# Design review: an antibody Fv against a Neptuniibacter nucleotidyltransferase domain-containing protein

Target sequence: MTNQQLAKQLGINTATLLDLQQILSTHLSSKNIVNAFGSRSRGNAKKFSDLDLCITGDSLSYTQLAKIKEELSESDIPIFVEVTQETDLSDSFKQAIKEDFINIPF

Starting Fv, numbered sequentially along its heavy (H:) and light (L:) chains: VH: QVQLKESGPGLVAPSQSLSITCTVSGFSLTSYPVNWIRQPPGKGLEWLGMILRRNLTIYNSALKSRLSITKDNSKSQVFLKMNSLQTDDTARYYCARENELIDFITFLDYWGQGTLVTVSA VL: DIQMTQTTSSLSASLGDRVTISCRASHDIDNFLNWYQQKPDGTLKLLIYYASNLHSGVPSRFSGSGSGTDYSLTISNLEQEDVATYFCQQSYDYRLTFGGGTKLEIK

All structures and rankings here were computed by structure prediction, and none was measured in an assay.

## CDR-H2 and CDR-L3 at target F48 and P78–F80

The first mutant, H:L56->W with L:D93->W, ranked far lower than the starting design, which remained the parent sequence. H:L56 had rested against target I79 and F80, and the L:D93 backbone had hydrogen-bonded to target K47. Two bulky indoles may have been hard to accommodate, but no reliable complex emerged to show this.

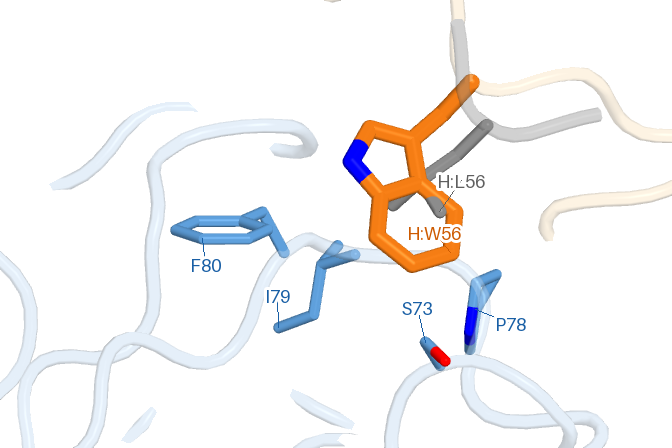
H:L56->W near target S73 and P78–F80, with the old side chain gray, the new one orange and target residues blue. The close-ups each come from a single predicted structure, whose polar contacts are dashed; the discussion ignores those that don't recur across predictions.

Combining H:L52->G with L:Y94->N brought a large predicted loss. Both original side chains had touched target F48, and L:Y94 had also reached target N13 and P78. The mutant could not be placed with confidence, possibly because the smaller residues removed nonpolar surface around that phenylalanine.

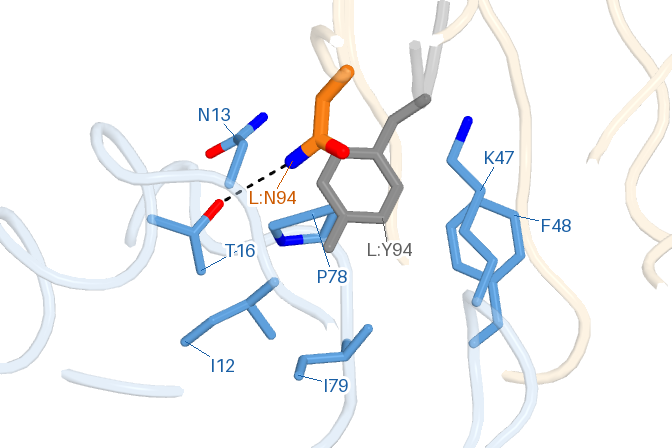
L:Y94->N beside target N13, K47, F48 and P78.

## CDR-H3 and CDR-H2 at target A45–F48 and L72–F80

With H:E98->K and H:F104->Y, the modelled interface deteriorated sharply. H:E98 had only grazed target F48, whereas H:F104 had lain against target G11, A45, K46 and K47. The substitutions reversed a charge and added a hydroxyl near this lysine-bearing loop, but the pose was too uncertain to implicate either.

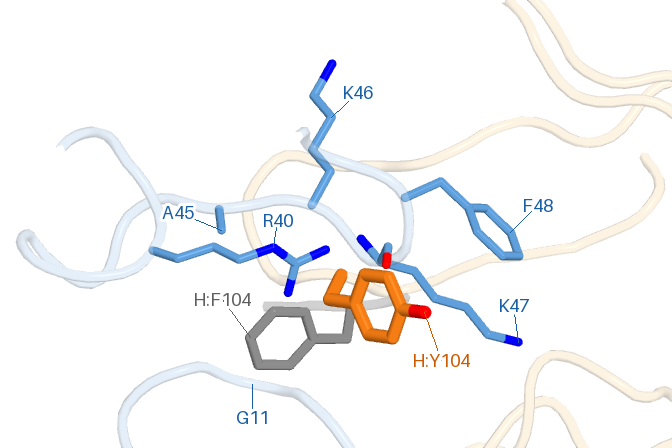
H:F104->Y laid onto the parent's pose, near target G11 and A45–F48.

The mutant carrying H:L56->K and H:L101->G ranked higher and became the parent sequence. H:K56 kept the leucine's packing against target I79 and F80, and added hydrogen bonds to the target backbone at L72, S73, S75 and I77. Lysine plausibly suited the site by combining a hydrocarbon stem with an ammonium tip that donates to carbonyls. H:G101, like the leucine before it, only brushed target K46, though its contribution was not isolated. Elsewhere, H:R54 gained a salt bridge to target E82, and H:D103 lost its backbone bond to target A45.

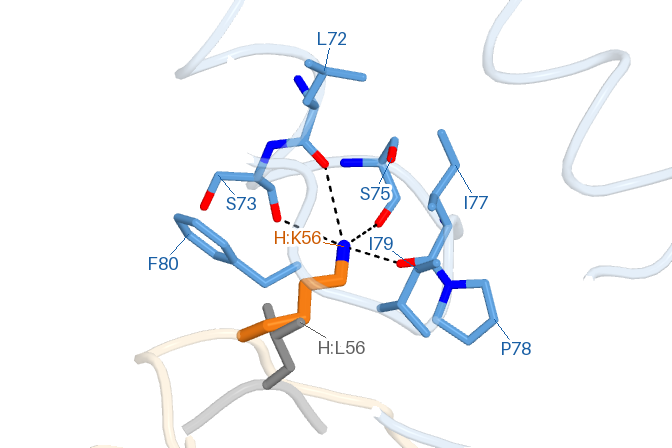
H:L56->K among target L72, S73, S75 and I77–F80.

H:L52->P together with H:F104->L ranked far worse than this new parent. The proline gave up the leucine's contacts with target F48 and I79, while H:L104 retained target G11 but no longer reached K46 or K47. An aromatic ring may have covered those lysine stems better. The bridge from H:R54 to target E82 also disappeared.

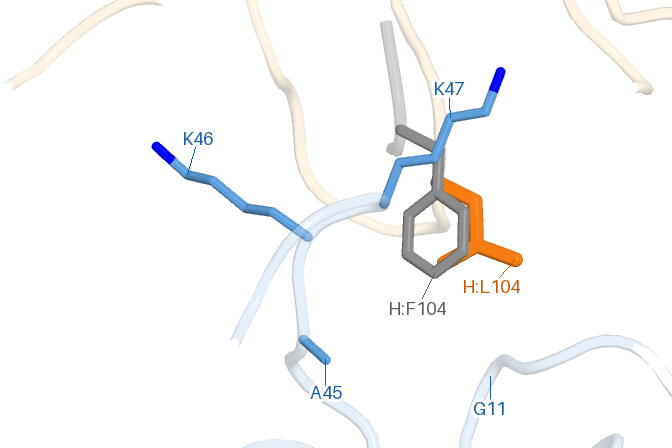
H:F104->L beside target G11, A45, K46 and K47.

Pairing H:E98->L with H:I102->E gave a predicted gain, and both substitutions were carried forward. H:L98 packed against target F48 as the glutamate had, probably offering the ring a more compatible, nonpolar neighbour. Neither H:I102 nor H:E102 touched the target consistently, although an effect of the added charge remained possible. H:I58 also regained contact with target F48, and H:F104 with target A45.

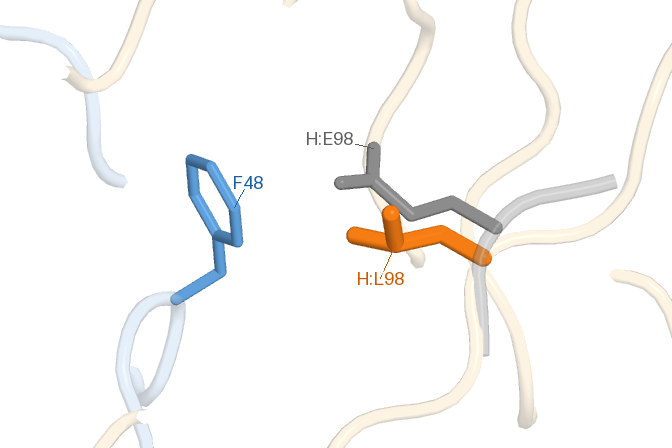
H:E98->L next to target F48.

## CDR-H3 and CDR-L3 around target K47

A mutant with H:R53->K and H:T106->P was expected to be a much weaker binder. H:K53 lost the arginine's faint contacts with target F48–D50. H:P106 kept target K47 and added F48, but H:E100 lost its hydrogen bonds to target K46 and F48, suggesting that proline may have reshaped CDR-H3.

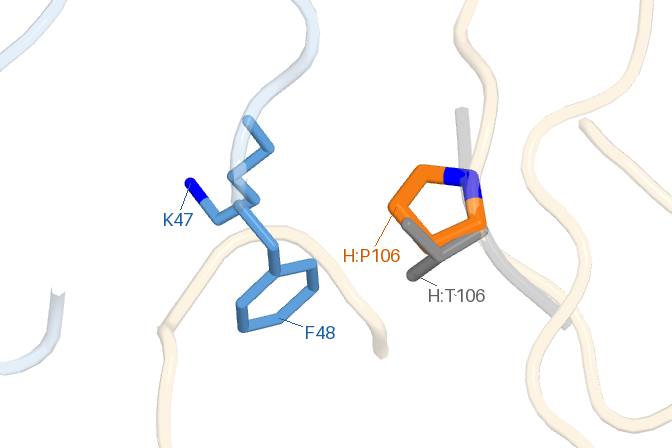
H:T106->P beside target K47 and F48.

The light-chain pair L:S91->T and L:Y94->L ranked far lower. L:T91 preserved the backbone hydrogen bond to target K47. L:L94 still met target F48 and P78 but lost K47, as did the backbone of L:Y92. A looser hold on that lysine may have contributed.

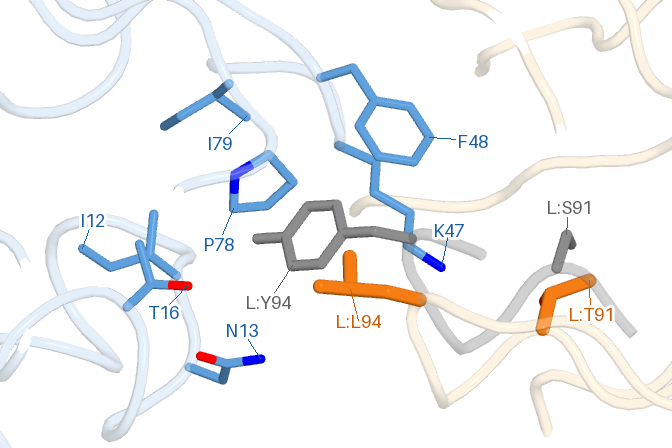
L:Y94->L and L:S91->T near target N13, K47, F48 and P78.

## CDR-H2 along the target backbone at L72–I77

Reverting H:K56->L while introducing H:E100->S produced a large predicted loss. Leucine lay against target P78 and I79 but could not supply the lysine's hydrogen bonds. The short H:S100 scarcely reached target K46, where glutamate had packed and hydrogen-bonded with both K46 and F48. Polar contacts thus vanished at two sites together.

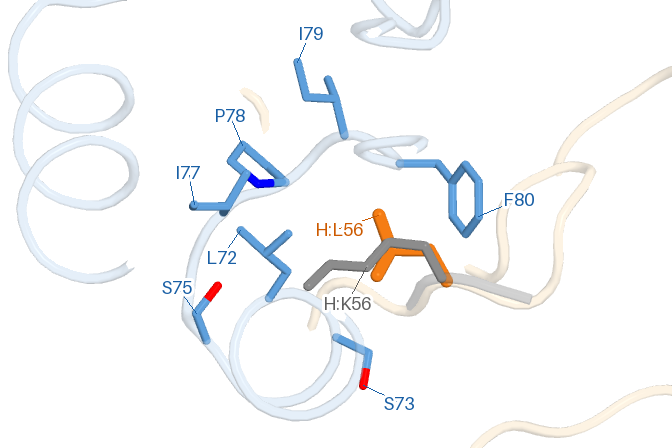
H:K56->L among target L72, S73, S75 and I77–F80.

After H:K56->Y and L:S91->G, the modelled interface deteriorated. Tyrosine maintained packing with target I79 and F80 but bonded to the target backbone only at I77, consistent with a hydroxyl donating fewer hydrogen bonds than an ammonium group. L:G91 and L:D93 both lacked the earlier backbone bonds to target K47.

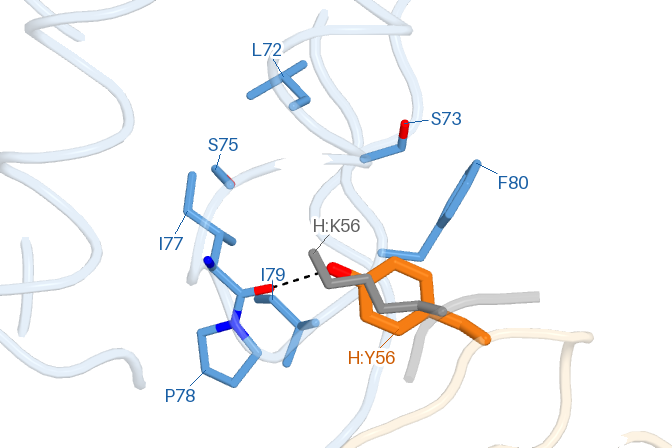
H:K56->Y near target L72, S73, S75 and I77–F80.

H:M50->L with H:K56->R ranked worse. Arginine retained the charge and the bonds to target S73, S75 and I77, but missed L72, perhaps because its flat guanidinium fitted the carbonyls less well. H:L50 only skimmed target F48, where methionine had packed, and L:Y92 lost its bond to target K47. Either substitution could have been responsible.

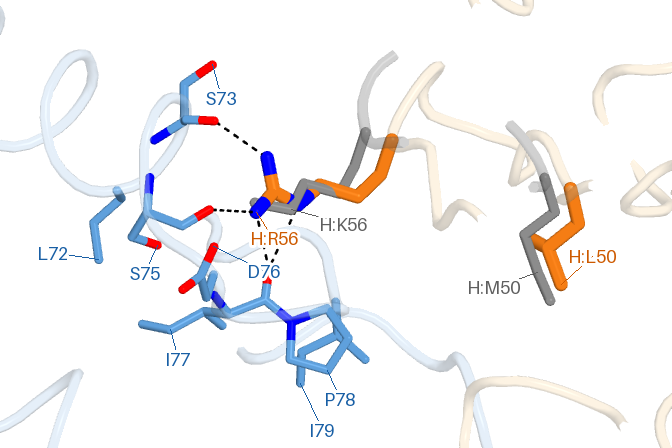
H:K56->R and H:M50->L with target L72, S73 and S75–I79.

## The side chains surrounding target K46–F48

Two prolines, H:E100->P and L:Y94->P, ranked far lower. The original residues had engaged target K46–F48 from both chains, with L:Y94 also touching target P78. No dependable pose was found. Proline restricts the backbone and lacks an amide hydrogen, so altered loop shapes may have compounded the loss of side chains.

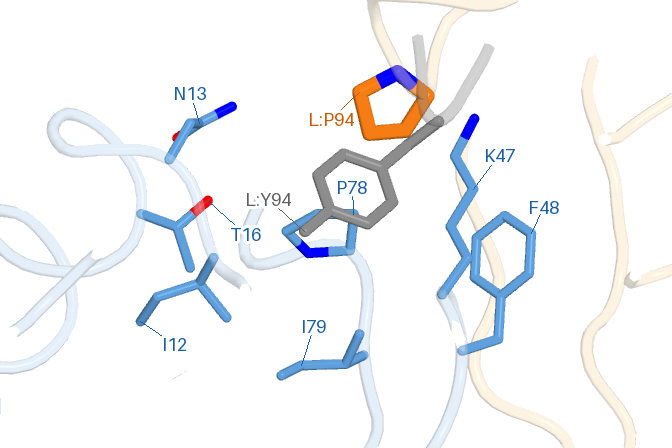
L:Y94->P near target K47, F48, P78 and I79.

With H:I58->V and H:T106->Y, the modelled interface improved, and this mutant became the parent sequence. H:V58 kept target P78 but released F48, while H:Y106 covered both target K47 and F48. H:P106 had reached the same pair, so any benefit from tyrosine probably depended on doing so while H:E100 stayed bonded to target F48. L:R95 gained a hydrogen bond to the target D76 backbone, whereas L:S91 and L:D93 lost theirs to target K47. Neither substitution was tested alone.

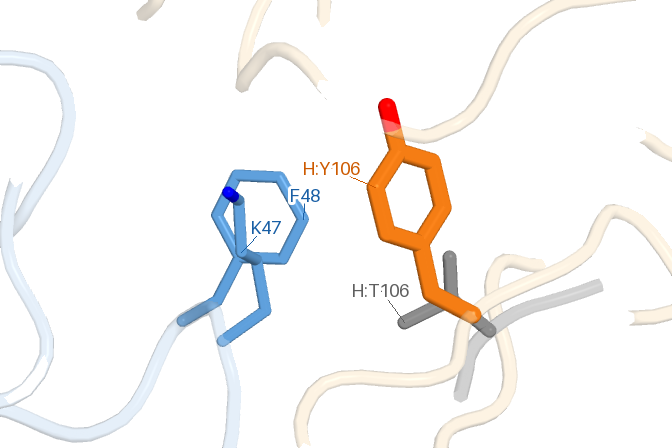
H:T106->Y beside target K47 and F48.

Shortening two side chains through H:L52->V and H:E100->D caused a large predicted loss. H:V52 held target F48 but lost I79, and H:D100 bonded to the target backbone at F48 but no longer at K47. H:R53 also came close to the like-charged target K46, and L:R95 lost target D76. Reach appeared to matter even with the chemistry conserved.

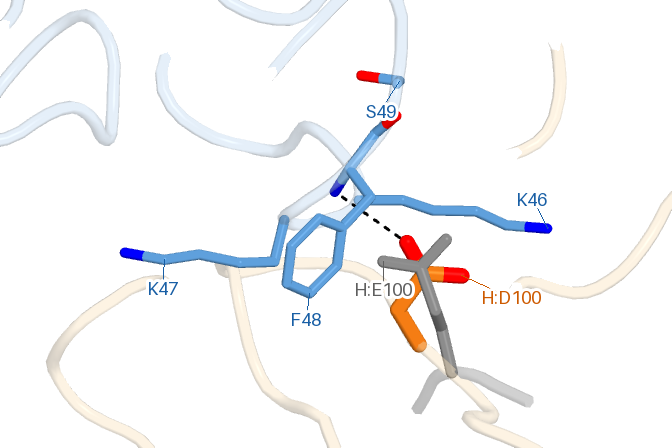
H:E100->D along target K46–S49.

The combination of H:L98->Y and H:Y106->G ranked far worse. Both parent residues had packed against target F48, and H:Y106 against target K47 too. Crowding at one position and a gap at the other were plausible, but the binding geometry was unresolved.

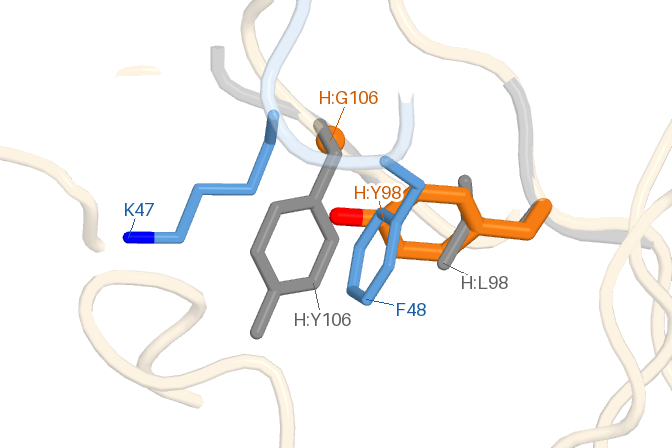
H:L98->Y and H:Y106->G laid onto the parent's pose, beside target K47 and F48.

Introducing H:E100->Y and H:Y106->D was expected to give a much weaker binder. It removed both the carboxylate bonded to the target K47 and F48 backbone and the ring that had covered those residues. An aspartate near the target lysines apparently did not compensate, and no trustworthy pose remained.

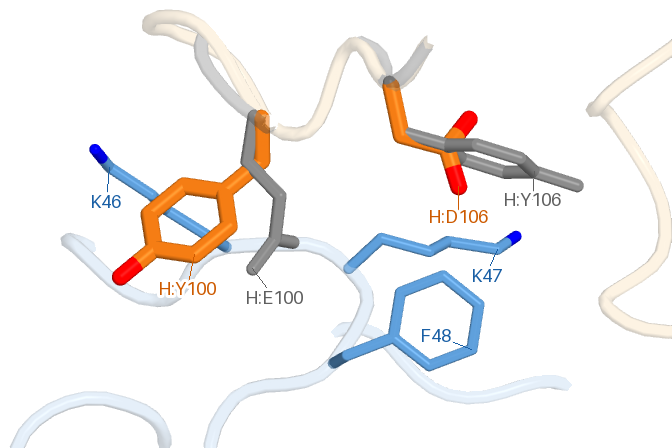
H:E100->Y and H:Y106->D laid onto the parent's pose, near target K46–F48.

For H:L98->V with H:E100->Q, the predicted loss was large, and the new contacts could not be assigned reliably. Valine may have fallen short of target F48, which leucine had touched. Glutamine kept the glutamate's length, but its neutral amide may have accepted the target's backbone hydrogen bonds less well.

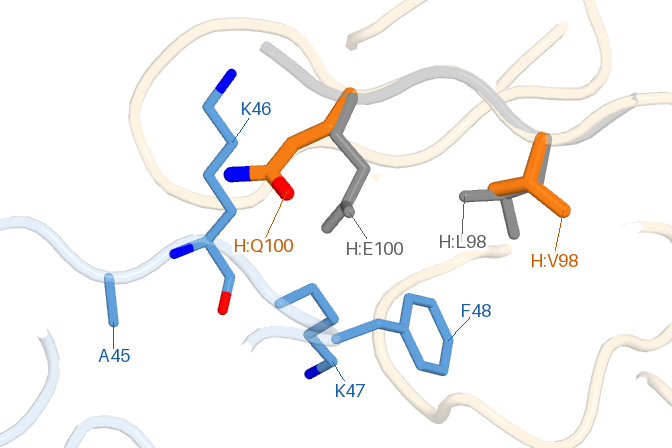
H:E100->Q and H:L98->V laid onto the parent's pose, near target A45–F48.

## CDR-H2 at target D50 and E82, and CDR-L3 at target P78

The mutant bearing H:R54->D and L:Y94->E ranked far lower. H:R54 had formed salt bridges with target D50 and E82, and L:Y94 had lain across target K47, F48, P78 and I79. Repulsion between acids and a charge on a largely nonpolar patch were likely costs, although the complex was too uncertain to confirm either.

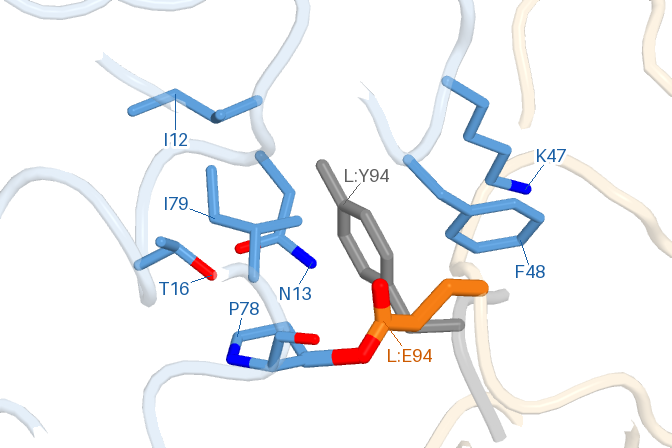
L:Y94->E near target K47, F48, P78 and I79.

## The whole interface

The best design combined H:L56->K, H:I58->V, H:E98->L, H:L101->G, H:I102->E and H:T106->Y with an unchanged light chain. It ranked far higher than the start and had a confidently predicted interface.

Final Fv: VH: QVQLKESGPGLVAPSQSLSITCTVSGFSLTSYPVNWIRQPPGKGLEWLGMILRRNKTVYNSALKSRLSITKDNSKSQVFLKMNSLQTDDTARYYCARLNEGEDFIYFLDYWGQGTLVTVSA VL: DIQMTQTTSSLSASLGDRVTISCRASHDIDNFLNWYQQKPDGTLKLLIYYASNLHSGVPSRFSGSGSGTDYSLTISNLEQEDVATYFCQQSYDYRLTFGGGTKLEIK

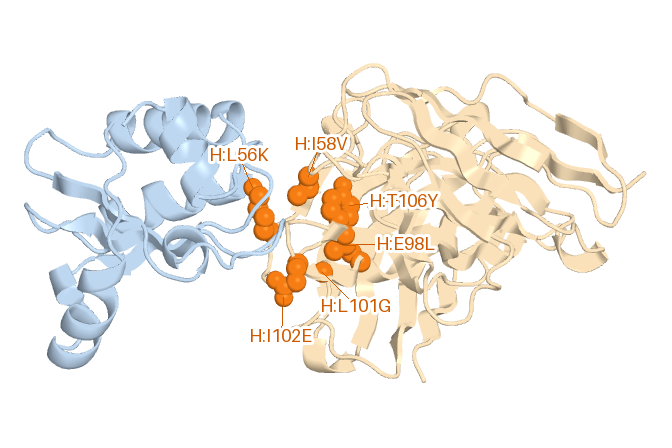
The final complex, with the target pale blue, the binder pale orange and side chains differing from the start as orange spheres.

The predictions favored nonpolar side chains around target F48, supplied by H:M50, H:L52 and H:L98, and aromatic rings against target K47, supplied by H:F104, H:Y106 and L:Y94. They also favored long charged side chains at specific polar sites: H:K56 at the target L72–I77 backbone, H:E100 at the target K47–F48 backbone, and H:R54 at target D50 and E82.

Because substitutions came in pairs, each positional preference remained an inference. On that evidence, the changes to avoid were prolines in the contacting loops, shorter residues at H:L52, charge reversal at H:R54, and replacement of H:K56, H:E100, H:F104 or L:Y94, where every mutant tried ranked below its parent sequence.